# Fitting an antibody to the FAD-binding domain of a fungal nitrate reductase

How does an antibody grip a surface where oily side chains sit among charges and hydroxyl groups? Covering the oily patches is favorable, but polar groups buried along the way need partners to replace the water they lose. The strands and loops of this site, on the FAD-binding FR-type domain of Fusarium oxysporum nitrate reductase [NADPH], pose that problem.

Target sequence: KTWSKAILDKKTSISPDTKIFSFKLNHEAQKIGLPTGQHLMMRLRDPATREAIIRSYTPYSDGSDCGRLDILIKIYYDTPQRKGGVMTQALDALPIGHWVDFKGPTGKFVYH

Starting antibody, heavy and light variable domains: VH: EVQLVESGGGLVQPGGSLRLSCAASGLTIDKYIMRWVRQAPGKGLEWVSLIFKKNITNYADSVKGRFIISRHNSKNILYLQMNSLRAEDTAVYFCARFRVTRGLDVWGQGTAVTVSA VL: DIQLTQSPSFLSASVGDRVTITCRASQGIYNDLAWYQQKPGRAPKLLIYAASKLQSGVPSRFSGSGSGTVFTLTISSLQPEDFATYYCQQDLNPPFTFGQGTKLEIK

In silico complex, binder last:
Amino acid sequence: KTWSKAILDKKTSISPDTKIFSFKLNHEAQKIGLPTGQHLMMRLRDPATREAIIRSYTPYSDGSDCGRLDILIKIYYDTPQRKGGVMTQALDALPIGHWVDFKGPTGKFVYH
Amino acid sequence: EVQLVESGGGLVQPGGSLRLSCAASGLTIDKYIMRWVRQAPGKGLEWVSLIFKKNITNYADSVKGRFIISRHNSKNILYLQMNSLRAEDTAVYFCARFRVTRGLDVWGQGTAVTVSA
Amino acid sequence: DIQLTQSPSFLSASVGDRVTITCRASQGIYNDLAWYQQKPGRAPKLLIYAASKLQSGVPSRFSGSGSGTVFTLTISSLQPEDFATYYCQQDLNPPFTFGQGTKLEIK
Repeated sequence: KTWSKAILDKKTSISPDTKIFSFKLNHEAQKIGLPTGQHLMMRLRDPATREAIIRSYTPYSDGSDCGRLDILIKIYYDTPQRKGGVMTQALDALPIGHWVDFKGPTGKFVYH
Repeated sequence: EVQLVESGGGLVQPGGSLRLSCAASGLTIDKYIMRWVRQAPGKGLEWVSLIFKKNITNYADSVKGRFIISRHNSKNILYLQMNSLRAEDTAVYFCARFRVTRGLDVWGQGTAVTVSA
Repeated sequence: DIQLTQSPSFLSASVGDRVTITCRASQGIYNDLAWYQQKPGRAPKLLIYAASKLQSGVPSRFSGSGSGTVFTLTISSLQPEDFATYYCQQDLNPPFTFGQGTKLEIK
């Protein structure tokens, strides 16, 4: 199992706290063919602490996702009373064109 | 063939209610972000609402609290319940399928709603 | 809210003309802009997505360009069937606003 890179291409807002994050896959990652319903792991560096953040997500697919990885994420914001989600706020702060690491639950690439 | 067909429009008095339906064929509405868009007579297009999965909805401020989007997955029908209707809600209402990074690639023909005393 | 302003609001042109319609966003929207064509009494039809990508089944005389805040739709050789109103729409943030429309009439 190895980490592959994906480039954040778009953030599509759905509701005040829910977005779809779309990532461009490189050629090797596109061969994975990740089916809807399977978990993948995502890794990025916390912009505040610079430590790695690793969390599991399930891809979304609408049939237009060739070469693209779409992740539906509810963002848990900090409030005056409570700290929010570390990963989801880091993703929301990540600029378009920046990358994250990902790998599947098995870490396999499917070649045909 | 992919098709969306709206129905349930009509004439209603201010303060009244209507429920619009959007029947889908050739696509399964619970797989997509579905939207309602309206067009007042002689005016441009205005986004009204969306639904994605059962629990994710959003509304334009002008209809928030009065309109409820929902769907029936086994019937493959999208609904818009419109309550406390106002003259400003007079429009043709379209349902449409949104695809991420692609926009609204399938539209119904629209159903007309007139809110008048 | 992201405002989209189209120019011109009204355009009259002859068959064969090259026509350009501009959409300006009040803030940057990357390439998250689509163009729609609407003929009288009909539903809108998607022409261009992601600012510049041609939707399947749309004639190649239609093209889109731009990024950030300024976008254009171009019809390279106007045909009689292109009489319609054209709308841009952003899908970056709700409310998912449309431009006010550009009505194109054929002389």

Residues are numbered sequentially along each chain, without a standard antibody scheme. All structures and shifts in binding are computed predictions, unchecked by experiment. Each candidate is built from, and compared with, the best design so far.

## Heavy Tyr32→His, Phe52→Arg and Val100→Thr

What does a more polar residue in each heavy binding loop do?

Result: The candidate is predicted to bind much more weakly and is dropped. The original residues touch the target, Tyr32 at Asp62, Phe52 at Tyr60 and Leu72, and Val100 at Ile20. The mutant cannot be placed reliably. Lost hydrophobic contact is a plausible cause, though no single mutation can be blamed.

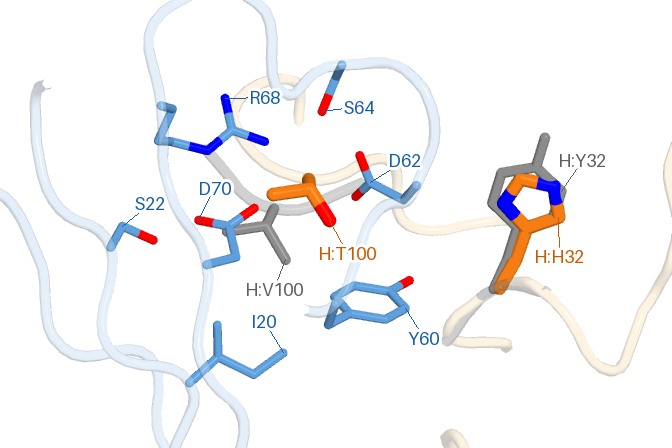
Heavy Val100→Thr and Tyr32→His, overlaid on the earlier pose, with old side chains gray, new ones orange, and target residues including Ile20, Tyr60 and Asp62 blue. In every panel, a dashed line is a polar contact in that particular model; the text follows the consensus of the predictions, so the two can differ.

## Light Tyr30→Arg

How does a flexible cation compare with a ring in CDR-L1?

Result: Predicted binding tightens, and Arg30 is carried forward. Both side chains rest against target Ile96, so the contacts do not explain the gain.

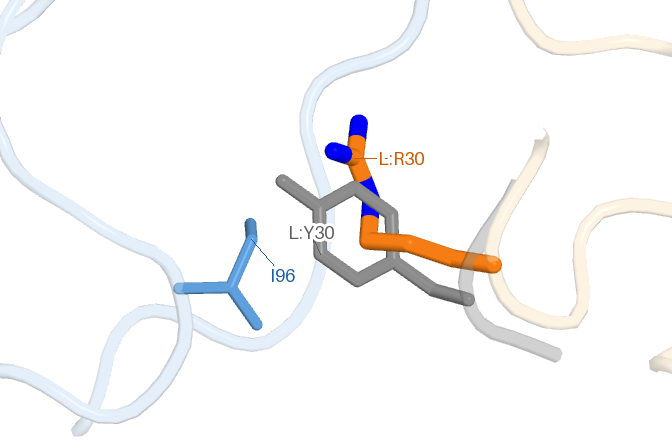
Light Tyr30→Arg beside target Ile96.

## Heavy Leu50→Phe and Asn58→Leu

What happens when CDR-H2 gains a ring and trades an amide for hydrocarbon?

Result: This pair is predicted to bind much more weakly and is discarded. Heavy Leu50 touches target Ile14, while heavy Asn58 hydrogen-bonds to that residue's backbone and meets target Ser15. No dependable arrangement emerges afterward. Leucine cannot replace an amide's hydrogen bond, and phenylalanine may crowd the site.

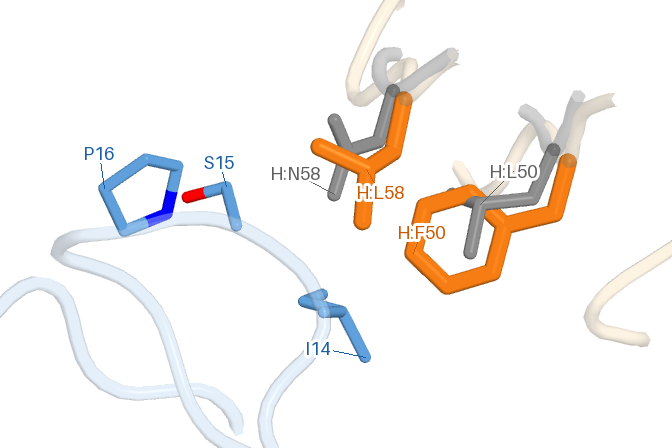
Heavy Asn58→Leu and Leu50→Phe with target Ile14, Ser15 and Pro16.

## Heavy Arg99→Tyr

What does tyrosine do in place of this CDR-H3 arginine?

Result: Much weaker binding is predicted, so Arg99 stays. It lies against target Asp62 and Ser64 and hydrogen-bonds to the backbone of Asp62 and Gly63. The tyrosine version has no trustworthy placement, suggesting that this acidic loop suits a long, positive hydrogen-bond donor.

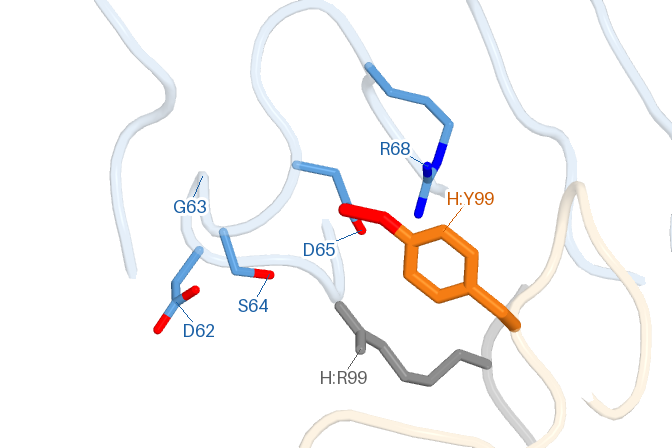
Heavy Arg99→Tyr with target Asp62, Gly63, Ser64, Asp65 and Arg68.

## Heavy Ile33→Phe

How does a larger hydrophobic residue fare in CDR-H1?

Result: The antibody is predicted to bind more weakly, and Ile33 remains. Phenylalanine presses on target Ile14, Ile20 and Tyr60, which isoleucine only grazes. However, heavy Phe52 and Ile56 lose target Ile14, and heavy Lys53 loses target Leu72. The ring may gain its contacts at its neighbors' expense.

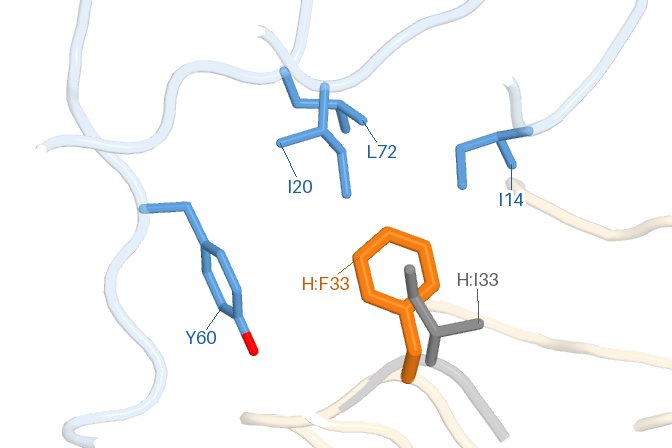
Heavy Ile33→Phe among target Ile14, Ile20, Tyr60 and Leu72.

## Heavy Arg102→Ser and light Leu92→Met

What follows from a shorter residue in CDR-H3 and a more flexible one in CDR-L3?

Result: Predicted binding weakens, and neither is kept. Heavy Arg102 touches target Ser64 and bonds to its backbone, whereas serine makes no lasting contact. Light Met92 gains a backbone hydrogen bond to target Ser13, but this and other new contacts apparently fail to compensate.

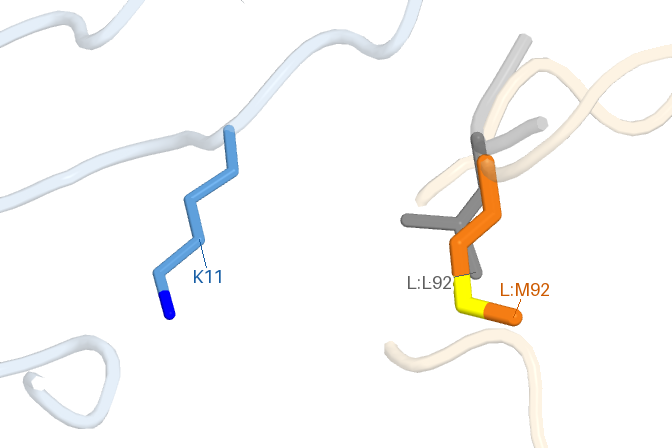
Light Leu92→Met near target Lys11.

## Heavy Phe52→Leu and Arg102→Leu

What if leucine takes both positions?

Result: Predicted binding is about the same, and the best design so far stands. Heavy Leu52 keeps target Tyr60 and Leu72 but loses Ile14. Heavy Leu102 still touches target Ser64, without the hydrogen bond. Neither the ring nor the charge appears essential.

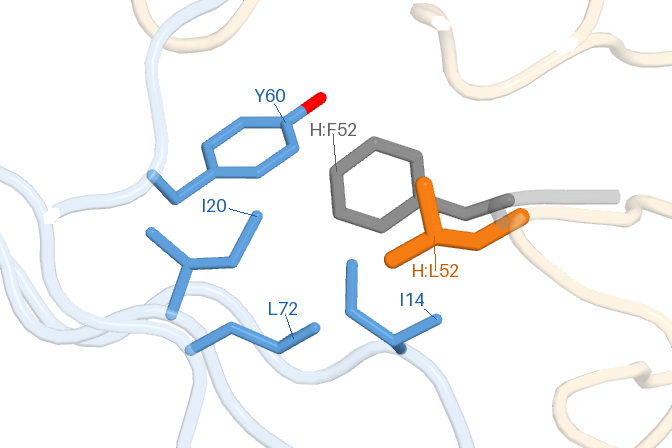
Heavy Phe52→Leu with target Ile14, Ile20, Tyr60 and Leu72.

## Heavy Tyr32→Asn and Thr57→Met, light Phe96→Asp

What comes of replacing two rings with small polar groups and adding a methionine?

Result: The trio is predicted to bind more weakly and is set aside. Heavy Tyr32 gives up its contact with target Asp62, and heavy Thr57 and light Phe96 lose faint ones with target Ser15 and Ser13. None of the replacements engages the target steadily, which may outweigh a new salt bridge between light Asp91 and target Lys10.

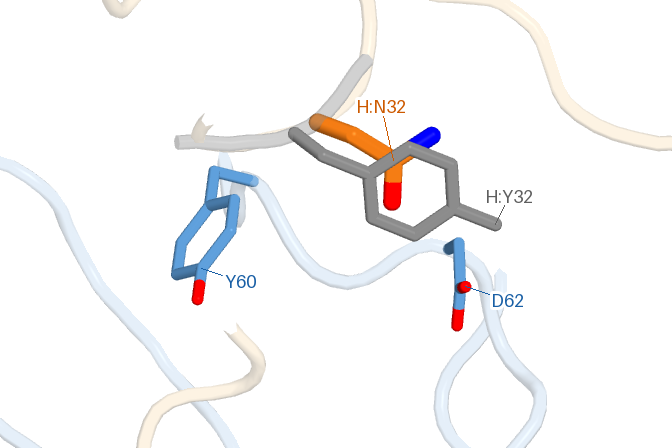
Heavy Tyr32→Asn near target Tyr60 and Asp62.

## Heavy Lys31→Thr and Phe52→Asp, light Asp32→Arg

How does the site respond to three changes of charge?

Result: Binding is predicted to be far weaker, so all three are dropped. Beforehand, the heavy Lys31 backbone bonds to target Tyr60, heavy Phe52 covers target Ile14, Tyr60 and Leu72, and light Asp32 pairs with target Lys10. The new geometry is uncertain, but an acid on an oily patch and an arginine facing lysine are both likely liabilities.

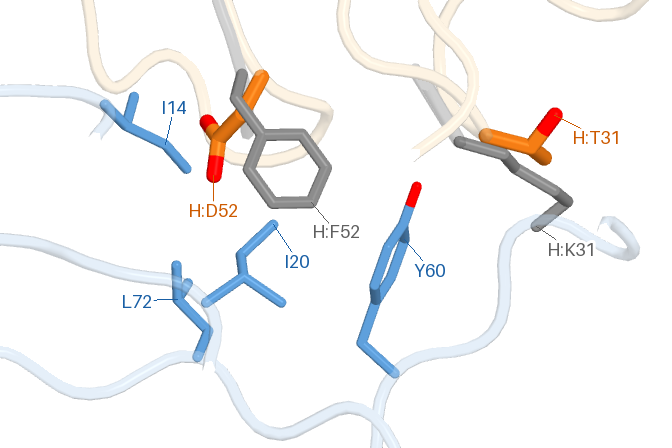
Heavy Phe52→Asp and Lys31→Thr, overlaid on the earlier pose, with target Ile14, Ile20, Tyr60 and Leu72.

## Heavy Ile33→Met and light Pro94→Leu

What do longer nonpolar side chains in CDR-H1 and CDR-L3 bring?

Result: This candidate is predicted to bind more weakly and goes no further. Light Leu94 extends proline's contact with target Ser13 to Ile14 and Ser15, and heavy Met33 settles on target Ile14. Elsewhere, heavy Lys31 loses its bond to target Tyr60. These mixed changes leave the decline unexplained.

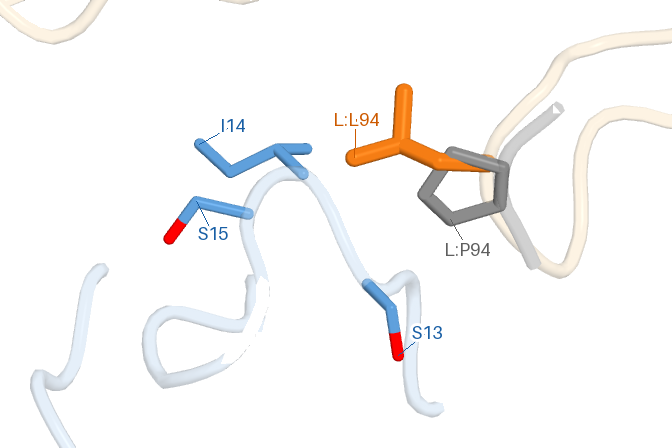
Light Pro94→Leu beside target Ser13, Ile14 and Ser15.

## Light Asp32→Gln and Pro94→Phe

What about a neutral amide in CDR-L1 and a ring in CDR-L3?

Result: The pair is predicted to bind more tightly, and both are adopted. Light Gln32 forfeits the salt bridge to target Lys10 but still touches it, and hydrogen-bonds to target Thr12. Where proline meets only target Ser13, light Phe94 spans Ser13 through Pro16 and forms a backbone-to-backbone bond with Ser13. Broader coverage and new hydrogen bonds may both contribute.

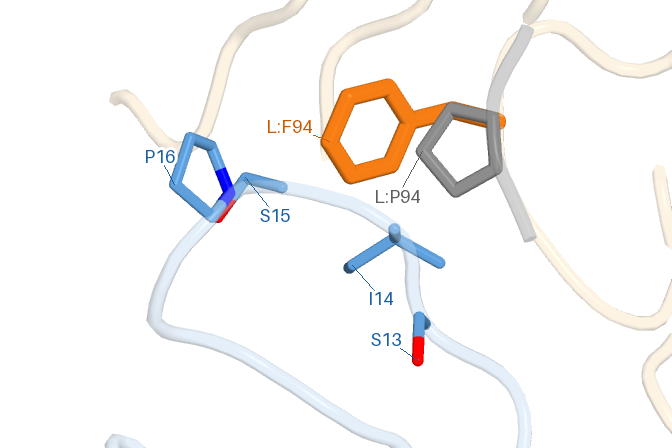
Light Pro94→Phe with target Ser13 through Pro16.

## Heavy Tyr32→Leu and light Phe94→Tyr

What happens if one chain loses a tyrosine and the other gains one?

Result: Predicted binding hardly moves, and neither mutation is retained. Heavy Leu32 preserves the contact with target Asp62. Light Tyr94 keeps the backbone bond to target Ser13 and still covers Ile14 through Pro16, so both seem to be workable substitutes.

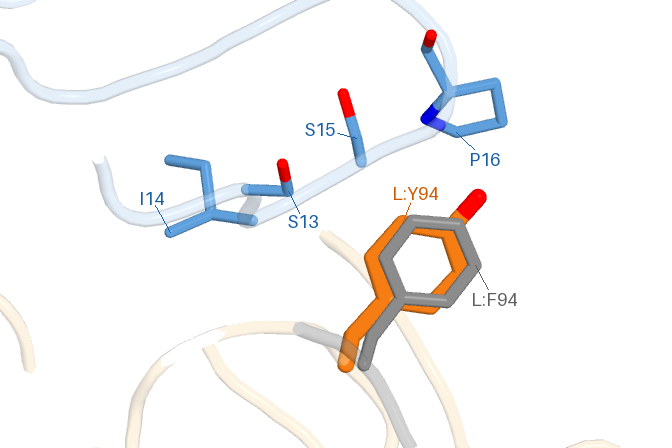
Light Phe94→Tyr with target Ser13 through Pro16.

## Heavy Val100→Ile, light Gln32→Asp and Phe94→Leu

How does an extra carbon in CDR-H3 combine with a restored acid and a leucine in the light chain?

Result: The combination is predicted to bind much more weakly and is rejected. It alters heavy Val100, which sits on target Ile20 and Tyr60, along with the light residues that engage target Thr12 through Pro16. With no reliable structure for the mutant, crowding at heavy 100 and lost light-chain contacts are only possibilities.

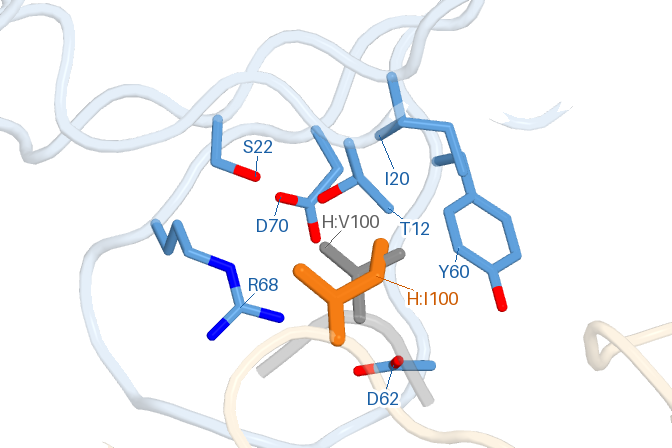
Heavy Val100→Ile among target residues including Ile20, Tyr60 and Asp62.

## Heavy Asn58→Thr and Arg99→Thr, light Gln32→Tyr

What is the effect of two threonines and a tyrosine?

Result: Predicted binding falls sharply, and the best design so far is unchanged. Heavy Thr58 keeps the bond to the target Ile14 backbone but loses Ser15, and heavy Thr99 scarcely reaches target Asp62. Light Tyr32 bonds to the target Lys11 backbone in place of Thr12. The threonines may lack reach, though the three effects cannot be separated.

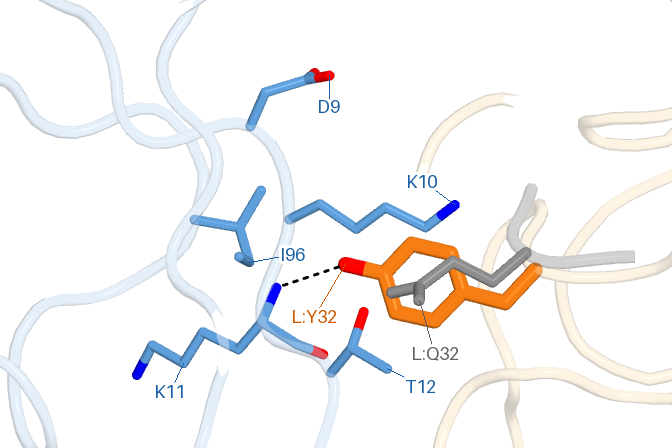
Light Gln32→Tyr with target Asp9 through Thr12 and Ile96.

## Heavy Ile56→Val and Phe98→Trp, light Leu92→Lys

What comes of trimming CDR-H2, enlarging a CDR-H3 ring and adding charge to CDR-L3?

Result: Tighter binding is predicted, and all three carry forward. Heavy Phe98 only brushes target Tyr60, while tryptophan lies against target Thr12 and Ile20. Heavy Val56 keeps target Ile14 but releases Leu72, and light Lys92 retains the backbone bond to target Ser13. The larger ring is a plausible contributor, but it is not tested alone.

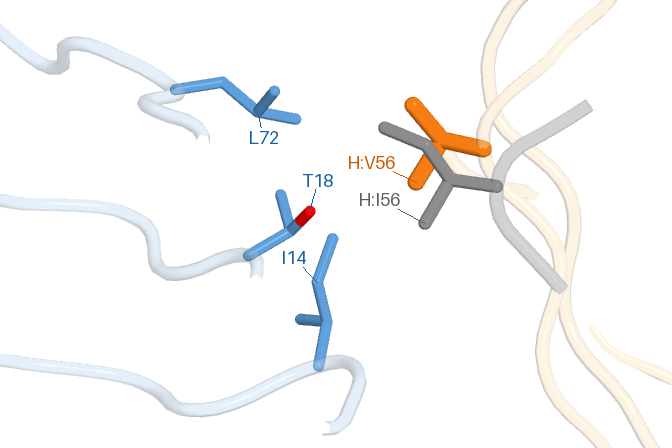
Heavy Ile56→Val with target Ile14, Thr18 and Leu72.

## Heavy Thr57→Ile and Arg102→His, light Asn93→Lys

How do these swaps across CDR-H2, CDR-H3 and CDR-L3 play out?

Result: The candidate is predicted to bind more tightly and is kept. Heavy 57 still grazes target Ser15, and light 93 still touches target Ser13. Heavy His102 gives up arginine's salt bridge to target Asp65, so the contacts offer no clear reason for the gain.

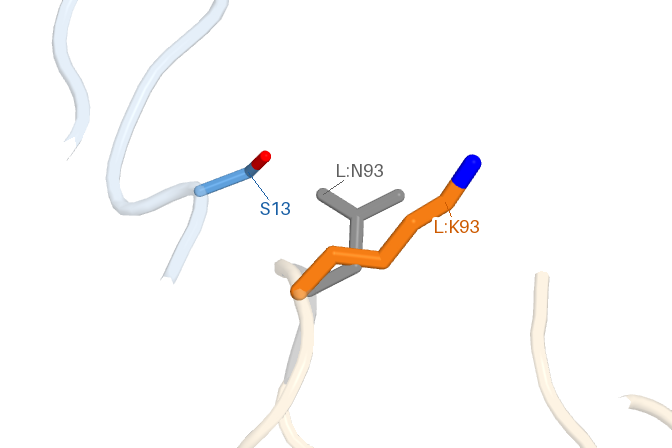
Light Asn93→Lys beside target Ser13.

## The resulting design

That last candidate is the overall best, with a confidently modelled interface, and is predicted to bind much more tightly than the start. It carries heavy Ile56→Val, Thr57→Ile, Phe98→Trp and Arg102→His, plus light Tyr30→Arg, Asp32→Gln, Leu92→Lys, Asn93→Lys and Pro94→Phe.

Final sequence: VH: EVQLVESGGGLVQPGGSLRLSCAASGLTIDKYIMRWVRQAPGKGLEWVSLIFKKNVINYADSVKGRFIISRHNSKNILYLQMNSLRAEDTAVYFCARWRVTHGLDVWGQGTAVTVSA VL: DIQLTQSPSFLSASVGDRVTITCRASQGIRNQLAWYQQKPGRAPKLLIYAASKLQSGVPSRFSGSGSGTVFTLTISSLQPEDFATYYCQQDKKFPFTFGQGTKLEIK

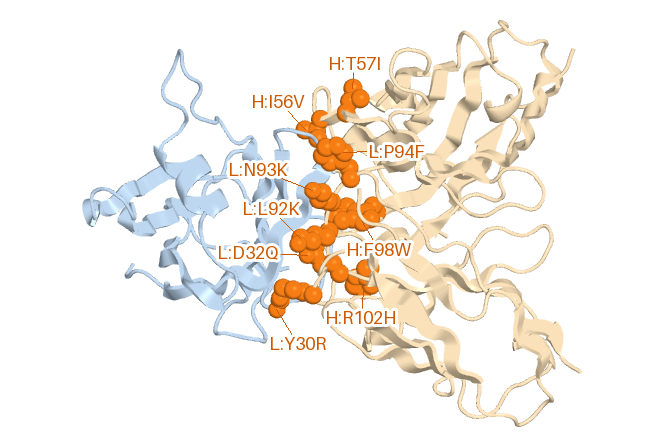
The whole final complex, with the target pale blue, the antibody pale orange and side chains that differ from the start as orange spheres.

## What this target wants

The predictions favor nonpolar cover over target Ile14, Ile20, Tyr60 and Leu72, supplied by heavy Ile33, Phe52, Val56, Trp98 and Val100. Leucine also appears acceptable at heavy 52.

Along target Lys10 through Pro16, they favor hydrogen bonds alongside a broad ring: amides at light 32 and heavy 58, backbone bonds from light 92 and 94 to target Ser13, and phenylalanine or tyrosine at light 94. At the acidic loop around target Asp62, they favor arginine at heavy 99, with tyrosine or leucine at heavy 32.

The clearest things to avoid are tyrosine at heavy 99 and phenylalanine at heavy 33, each of which weakens predicted binding by itself. Charge at heavy 52, replacements for heavy Asn58 or Val100, and leucine at light 94 also look unfavorable, though that evidence comes only from combined mutations.